Substitutions in a minibinder against a YceI family protein

The target is a YceI family protein from a Xanthomonadales bacterium: MGNRHWQILAGSVLALALTGTATAADHRVSEEDSTLAFSGKVDGEAFDGQFHRFYGQIRFDADDLAKTHFAIDIETGSVDTDSSERDEALATPEWFNSALFPAARFEAEGARVDGDGYRSDGQLTIRGRPRPVSLHYALSEDGSRLRGSARLNRIDWGLGGDDWADDEMVAHAVEVRVDVQLR

The starting binder has 73 residues: EEYSEEEEEVIKKLNEAWLKAMRTGDFEEFKKLIGNEDAINELVEKGILDPDVAKMFKSILKDMERLEEEKKK

Modelled complex:
């Protein structure tokens, strides 16, 4: 049993206990029983990272995909790449600038069928810069989990500043993976 | 992109209040600071707030309204 800030915002344990209730148009998500992970490359070698704190809401409406909605806030200071040196660098002004922008935000409206799953086109704001991002995802058979991915080019947000603008040491491509419990 | 000291103060204050509201479930401080869309637009018109940052805060305001409606249920 974990501490879940969004449970307090929903104001009802009953809403959580009855996932998919008559009022469950919006699902809450957080880091509890969920992951928000990414992969990048430094000097040709892949590394993985994750964010330990994120919060938000997802509405998935299988009967009317246009009503699908994502609003996720991500605490940039919660990044963990299993390297304190890298995590410290990521918080600096050249990267996340976490002192000024403690949150990144993904938001999207609507969904469409895409292969075996769905796609939602939205905006990811990092360092105060909104840029288009497509999330590709599927739901578990019982609808209680959402698993998805996105491909990002970090330069779209200026991540790395002038010193890391090229891709010789730090690759431009970042792969994002999400596996969230829909409450 | 460089922000003025005044803009940085505004951005930091709003983001910290938003994160606090998300963590605690208490949106009153954030509501006081952000006001409404007209207030956000005024900051943009005055050159205090970057339009892209303002767009993000307007989206947060919309989410706050959704959370308030859920709380009433």

The site spans a set of target strands, bearing Y55, H69, D73, E75, R105, E107 and E109, and a neighbouring loop with the nonpolar L100, F101 and P102. The binder meets it mainly through helices 1 and 4. Every structure and outcome here comes from computation, with nothing measured. Each round is compared with the working design, the best one up to that point.

Q: Round 1 makes D63T in binder helix 4, where D63 forms a salt bridge with target R105. How does it fare?

A: It outperforms the starting design in silico and becomes the working design. T63 hydrogen-bonds to R105 and also packs against target A71. Threonine's hydroxyl and methyl probably suit a spot that is part polar and part nonpolar.

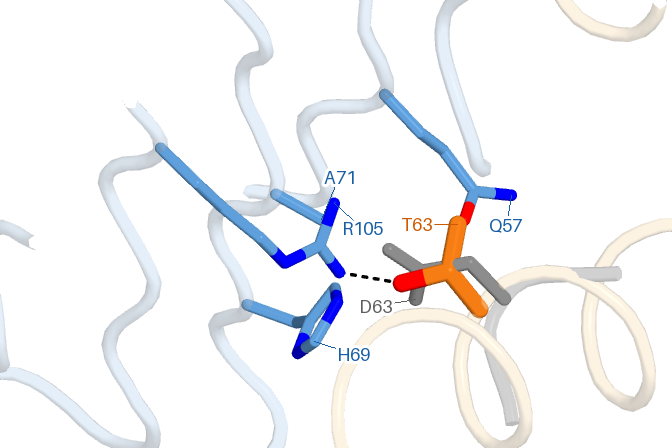
D63T near target Q57, H69, A71 and R105, with the old side chain gray, the new one orange and target residues blue. Throughout, dashed lines are the polar contacts of just the one model drawn; the text goes by what most predictions agree on, which may be fewer bonds.

Q: Binder M56, also in helix 4, rests on target T125. What does M56V do in round 2?

A: The predicted result is about level, so M56 stays. Valine still reaches T125, although binder D52 loses contact with target P130. A smaller nonpolar side chain seems sufficient.

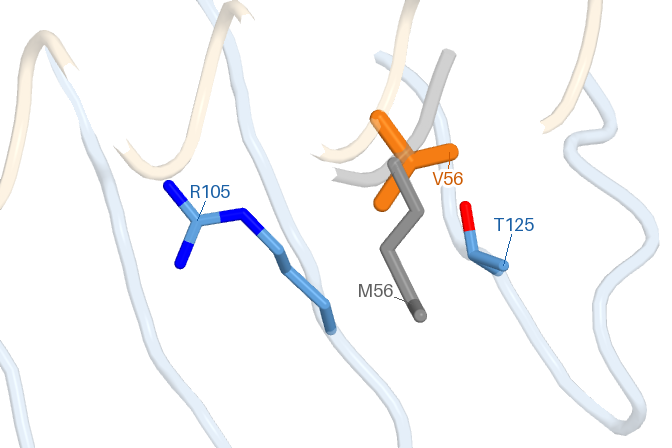
M56V with target R105 and T125.

Q: Round 3 tries E8K+K12R in helix 1. Binder E8 packs on target L100, while K12 only grazes A99 and L100. What follows?

A: The pair is more likely to bind, by the model, and both substitutions are kept. K8 and R12 touch the same residues as their predecessors, so the contacts do not explain the gain.

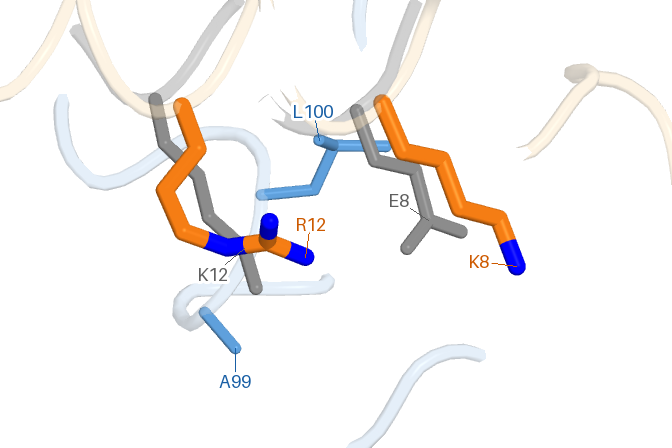
E8K+K12R beside target A99 and L100.

Q: Round 4 puts an aromatic ring in place of the methionine on target T125, with M56F. What is the effect?

A: It underperforms in silico by a wide margin and is dropped. F56 packs on target R105 as well as T125, and binder M22 gains target D73, but binder T63 and R66 lose their packing on A71 and Q57. Since valine was tolerated, the ring's bulk may be unseating helix 4.

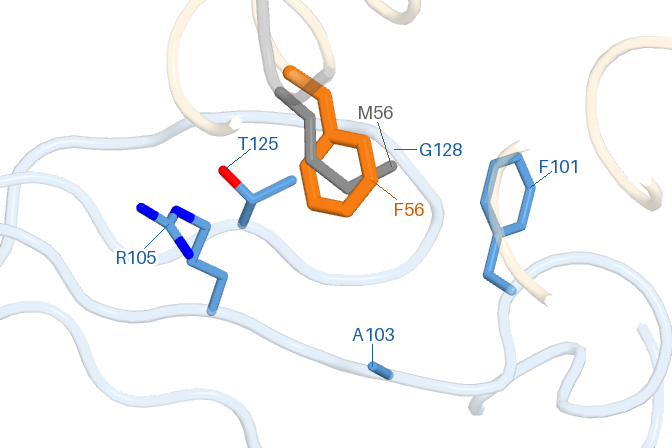
M56F among target F101, A103, R105, T125 and G128.

Q: In helix 1, binder M22 lies against target Y55. How does round 5's M22V compare?

A: This version outperforms the working design in silico and replaces it. V22 keeps the Y55 contact, while binder L19 loses its packing on target E75. A compact, less flexible side chain may fit the tyrosine better, though no new contact confirms this.

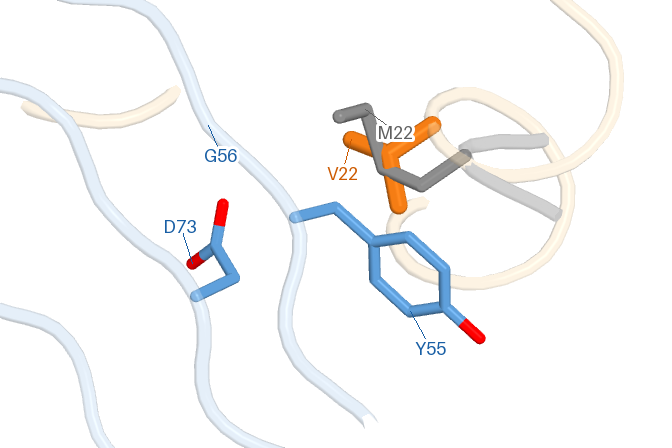
M22V with target Y55, G56 and D73.

Q: Binder E16, in helix 1, has no consistent target partner. What happens with E16L in round 6?

A: By the model, the design is far less likely to bind, and it is set aside. L16 packs on target P102, but the binder shifts, losing the hydrogen bond from its N15 to the L100 backbone and the salt bridge from its E70 to target R28. The shift, more than leucine itself, may account for the loss.

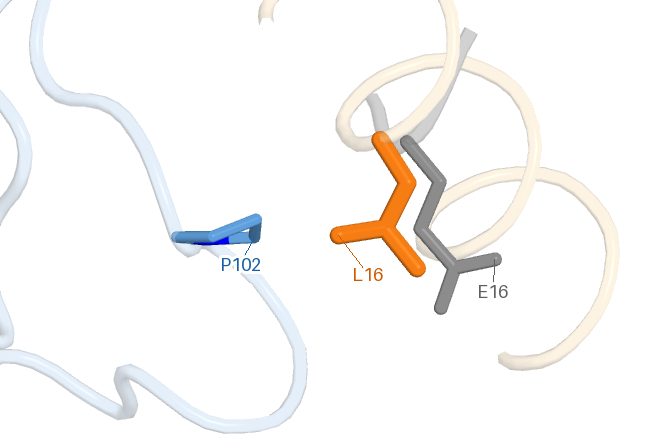
E16L beside target P102.

Q: Round 7 makes Y3E in the binder's opening loop, where Y3 packs on target L100 and F101. What is the result?

A: The variant badly underperforms in silico, and Y3 is retained. The model can no longer place the binder reliably, so new contacts cannot be read. A charged carboxylate is presumably a poor replacement for a ring covering nonpolar side chains.

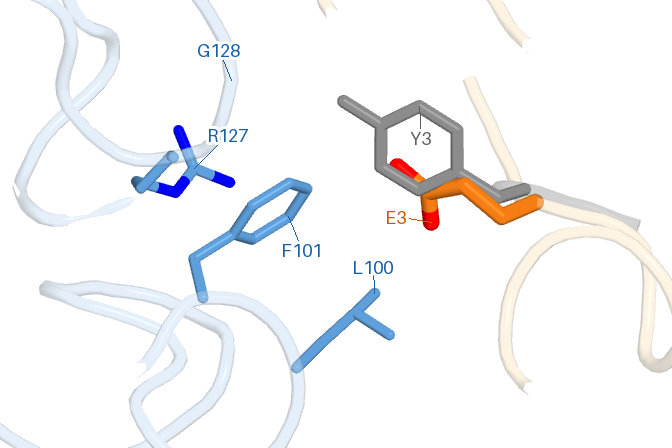
Y3E with target L100, F101, R127 and G128.

Q: Round 8 tries M56F with V22 now in place, M56 still touching target T125. How does it go?

A: Again the model finds it much less likely to bind, and it is discarded. F56 reaches target R105 and T125, while binder T63 loses A71 and binder K62 loses its salt bridge to E109. The repeated disturbance along helix 4 supports the crowding explanation.

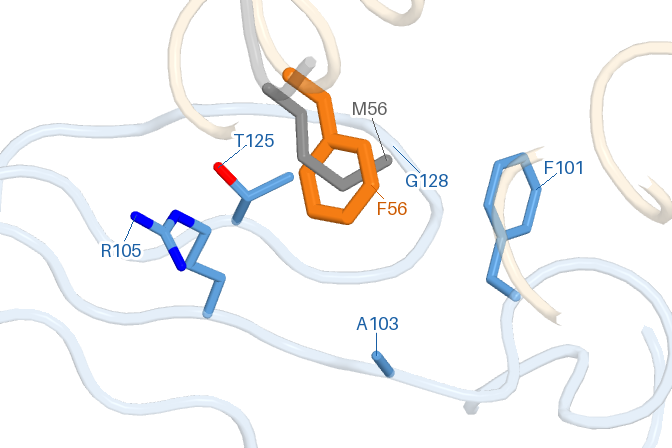
M56F and the surrounding target F101, A103, R105, T125 and G128.

Q: Round 9 combines E16L+A39S+I48L+I60M. Binder E16 (helix 1), A39 (helix 3) and I48 (a loop) make no lasting target contact, and I60 (helix 4) packs on target R105. What comes of it?

A: The combination outperforms the working design in silico, and all four are carried forward. M60 packs on R105, binder L19 regains target E75, and L16, S39 and L48 have no stable partner. Flexible methionine might follow the arginine's carbon chain better, but no single substitution can be credited. Round 6's penalty for E16L evidently depends on context.

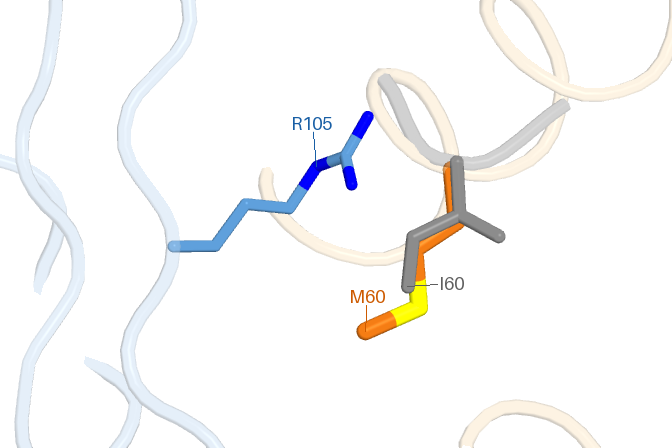
I60M against target R105.

Q: Binder N15, in helix 1, hydrogen-bonds to the target L100 backbone and packs on P102. What does round 10's N15G do?

A: It makes little difference in silico, and N15 stays. Glycine gives up the hydrogen bond and only brushes P102. Binder R23 loses its E75 salt bridge and M56 loses F101, but L16 picks up target P102 and L19 picks up Y55 and A103, which may compensate.

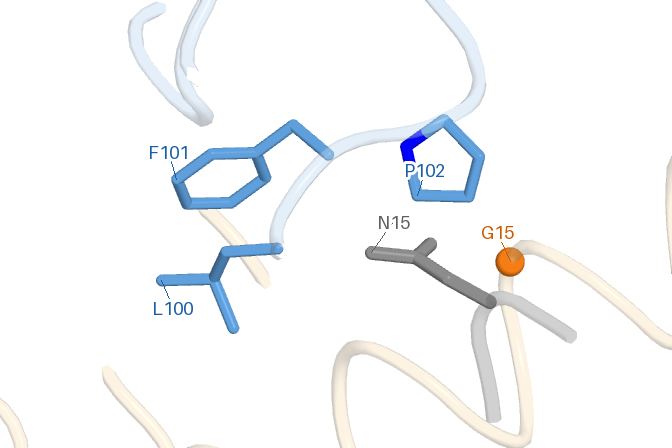
N15G with target L100, F101 and P102.

Q: Round 11 makes E1Y+I11E+R12F+M60A. At the binder's tip, E1 grazes target R129. In helix 1, I11 packs on L100 and F101 and R12 skims A99 and L100, while M60 in helix 4 lies on R105. How does the set perform?

A: It is far less likely to bind, by the model, and none of it is kept. No dependable binding arrangement emerges. I11E is a plausible cause, putting charge on the same nonpolar patch as Y3E did, but lost packing from M60A or either other substitution could contribute.

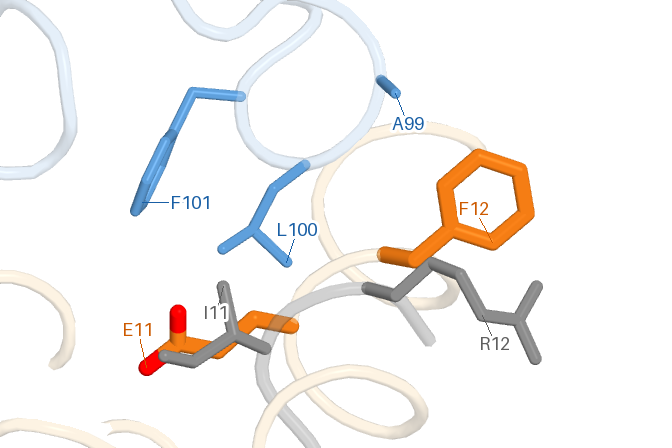
I11E+R12F near target A99, L100 and F101.

Q: Round 12 tries R23V+K62R+R66I+E70K. Binder R23, in helix 1, packs on target Y55 and pairs with E75, close to the like-charged R53. In helix 4, K62 pairs with E107 and E109, R66 bonds to and packs on H69 and pairs with E109, and E70 sits against the like-charged D26. What is the net effect?

A: The set underperforms in silico and is rejected. V23 keeps only Y55, R62 pairs only with E107, and I66 hardly reaches H69, while K70 gains a salt bridge to D26. Losing the links to E75, E109 and H69 probably outweighs relieving the repulsions.

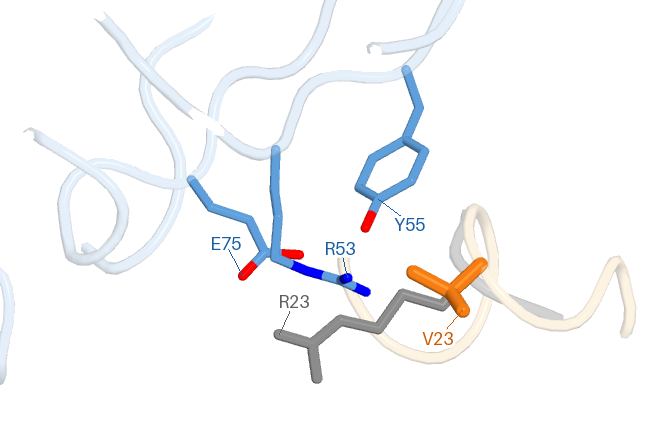
R23V with target R53, Y55 and E75.

Q: Binder R12 lightly touches target A99 and L100. What happens when round 13 restores lysine with R12K?

A: The two are about equally likely to bind, by the model, so R12 remains. K12 makes the same glancing contacts. This suggests that E8K supplied round 3's gain, although the surrounding sequence has since changed.

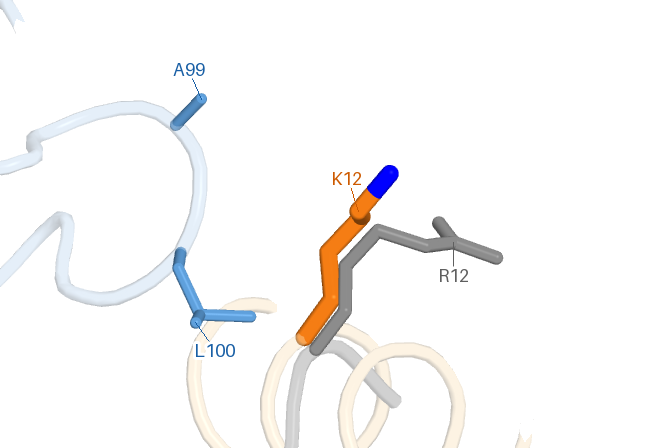
R12K beside target A99 and L100.

Q: Round 14 makes R23Y+R66S, replacing the binder arginines that touch target Y55 and E75, and H69 and E109, respectively. How does it compare?

A: The model rates it less likely to bind, and both arginines stay. Y23 packs on Y55 without the salt bridge, and S66 has no steady partner. Binder L19 gains target A103, but N15 loses its hydrogen bond to L100 and M56 loses F101. With round 12, this suggests that at least one of these arginines matters, without showing which.

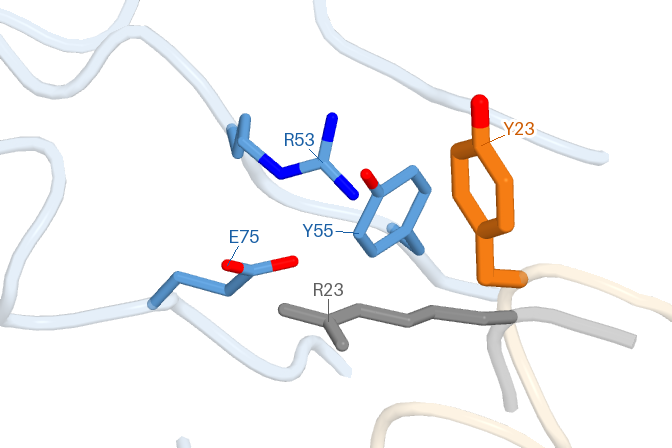
R23Y with target R53, Y55 and E75.

Q: Binder L14, in helix 1, has no regular contact with the target. What does L14Y do in round 15?

A: The design holds about even in silico, and L14 is retained. Y14 does not engage the target either. Nearby, binder L16 and L19 gain packing, while N15 loses its hydrogen bond and M56 loses target F101, changes that may roughly cancel.

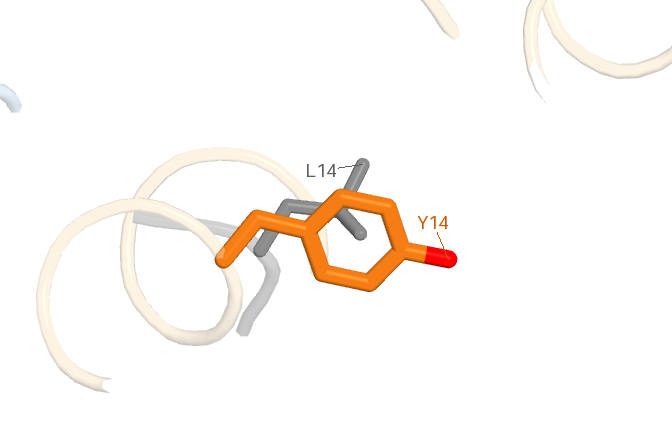
L14Y, with no target residue near enough to be drawn.

The best design overall comes from round 9 and carries E8K+K12R+E16L+M22V+A39S+I48L+I60M+D63T. It far outperforms the start in silico, with a confidently predicted interface.

Its sequence is: EEYSEEEKEVIRKLNLAWLKAVRTGDFEEFKKLIGNEDSINELVEKGLLDPDVAKMFKSMLKTMERLEEEKKK

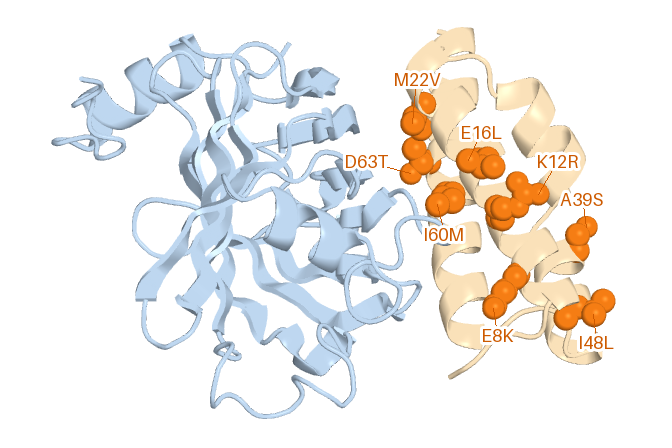
The final complex, with the target pale blue, the binder pale orange and side chains that differ from the start as orange spheres.

The predictions favor nonpolar cover for target L100 and F101, supplied by binder Y3 and I11, with lysine apparently preferable to glutamate at position 8. They favor compact valine at 22 against target Y55, threonine at 63 between A71 and R105, and methionine or valine at 56 on T125. Methionine at 60 packs on R105, though its own contribution is unresolved. Binder W18 and S59 hydrogen-bond to D73 and R105 but were never varied.

Long, positive side chains at binder 23, 62 and 66 appear, as a group, to suit target E75, E107 and E109. Positions 12, 14 and 15 tolerate the single substitutions tried. The predictions argue against negative charge facing L100 and F101, a phenylalanine at 56, and giving up both R23 and R66.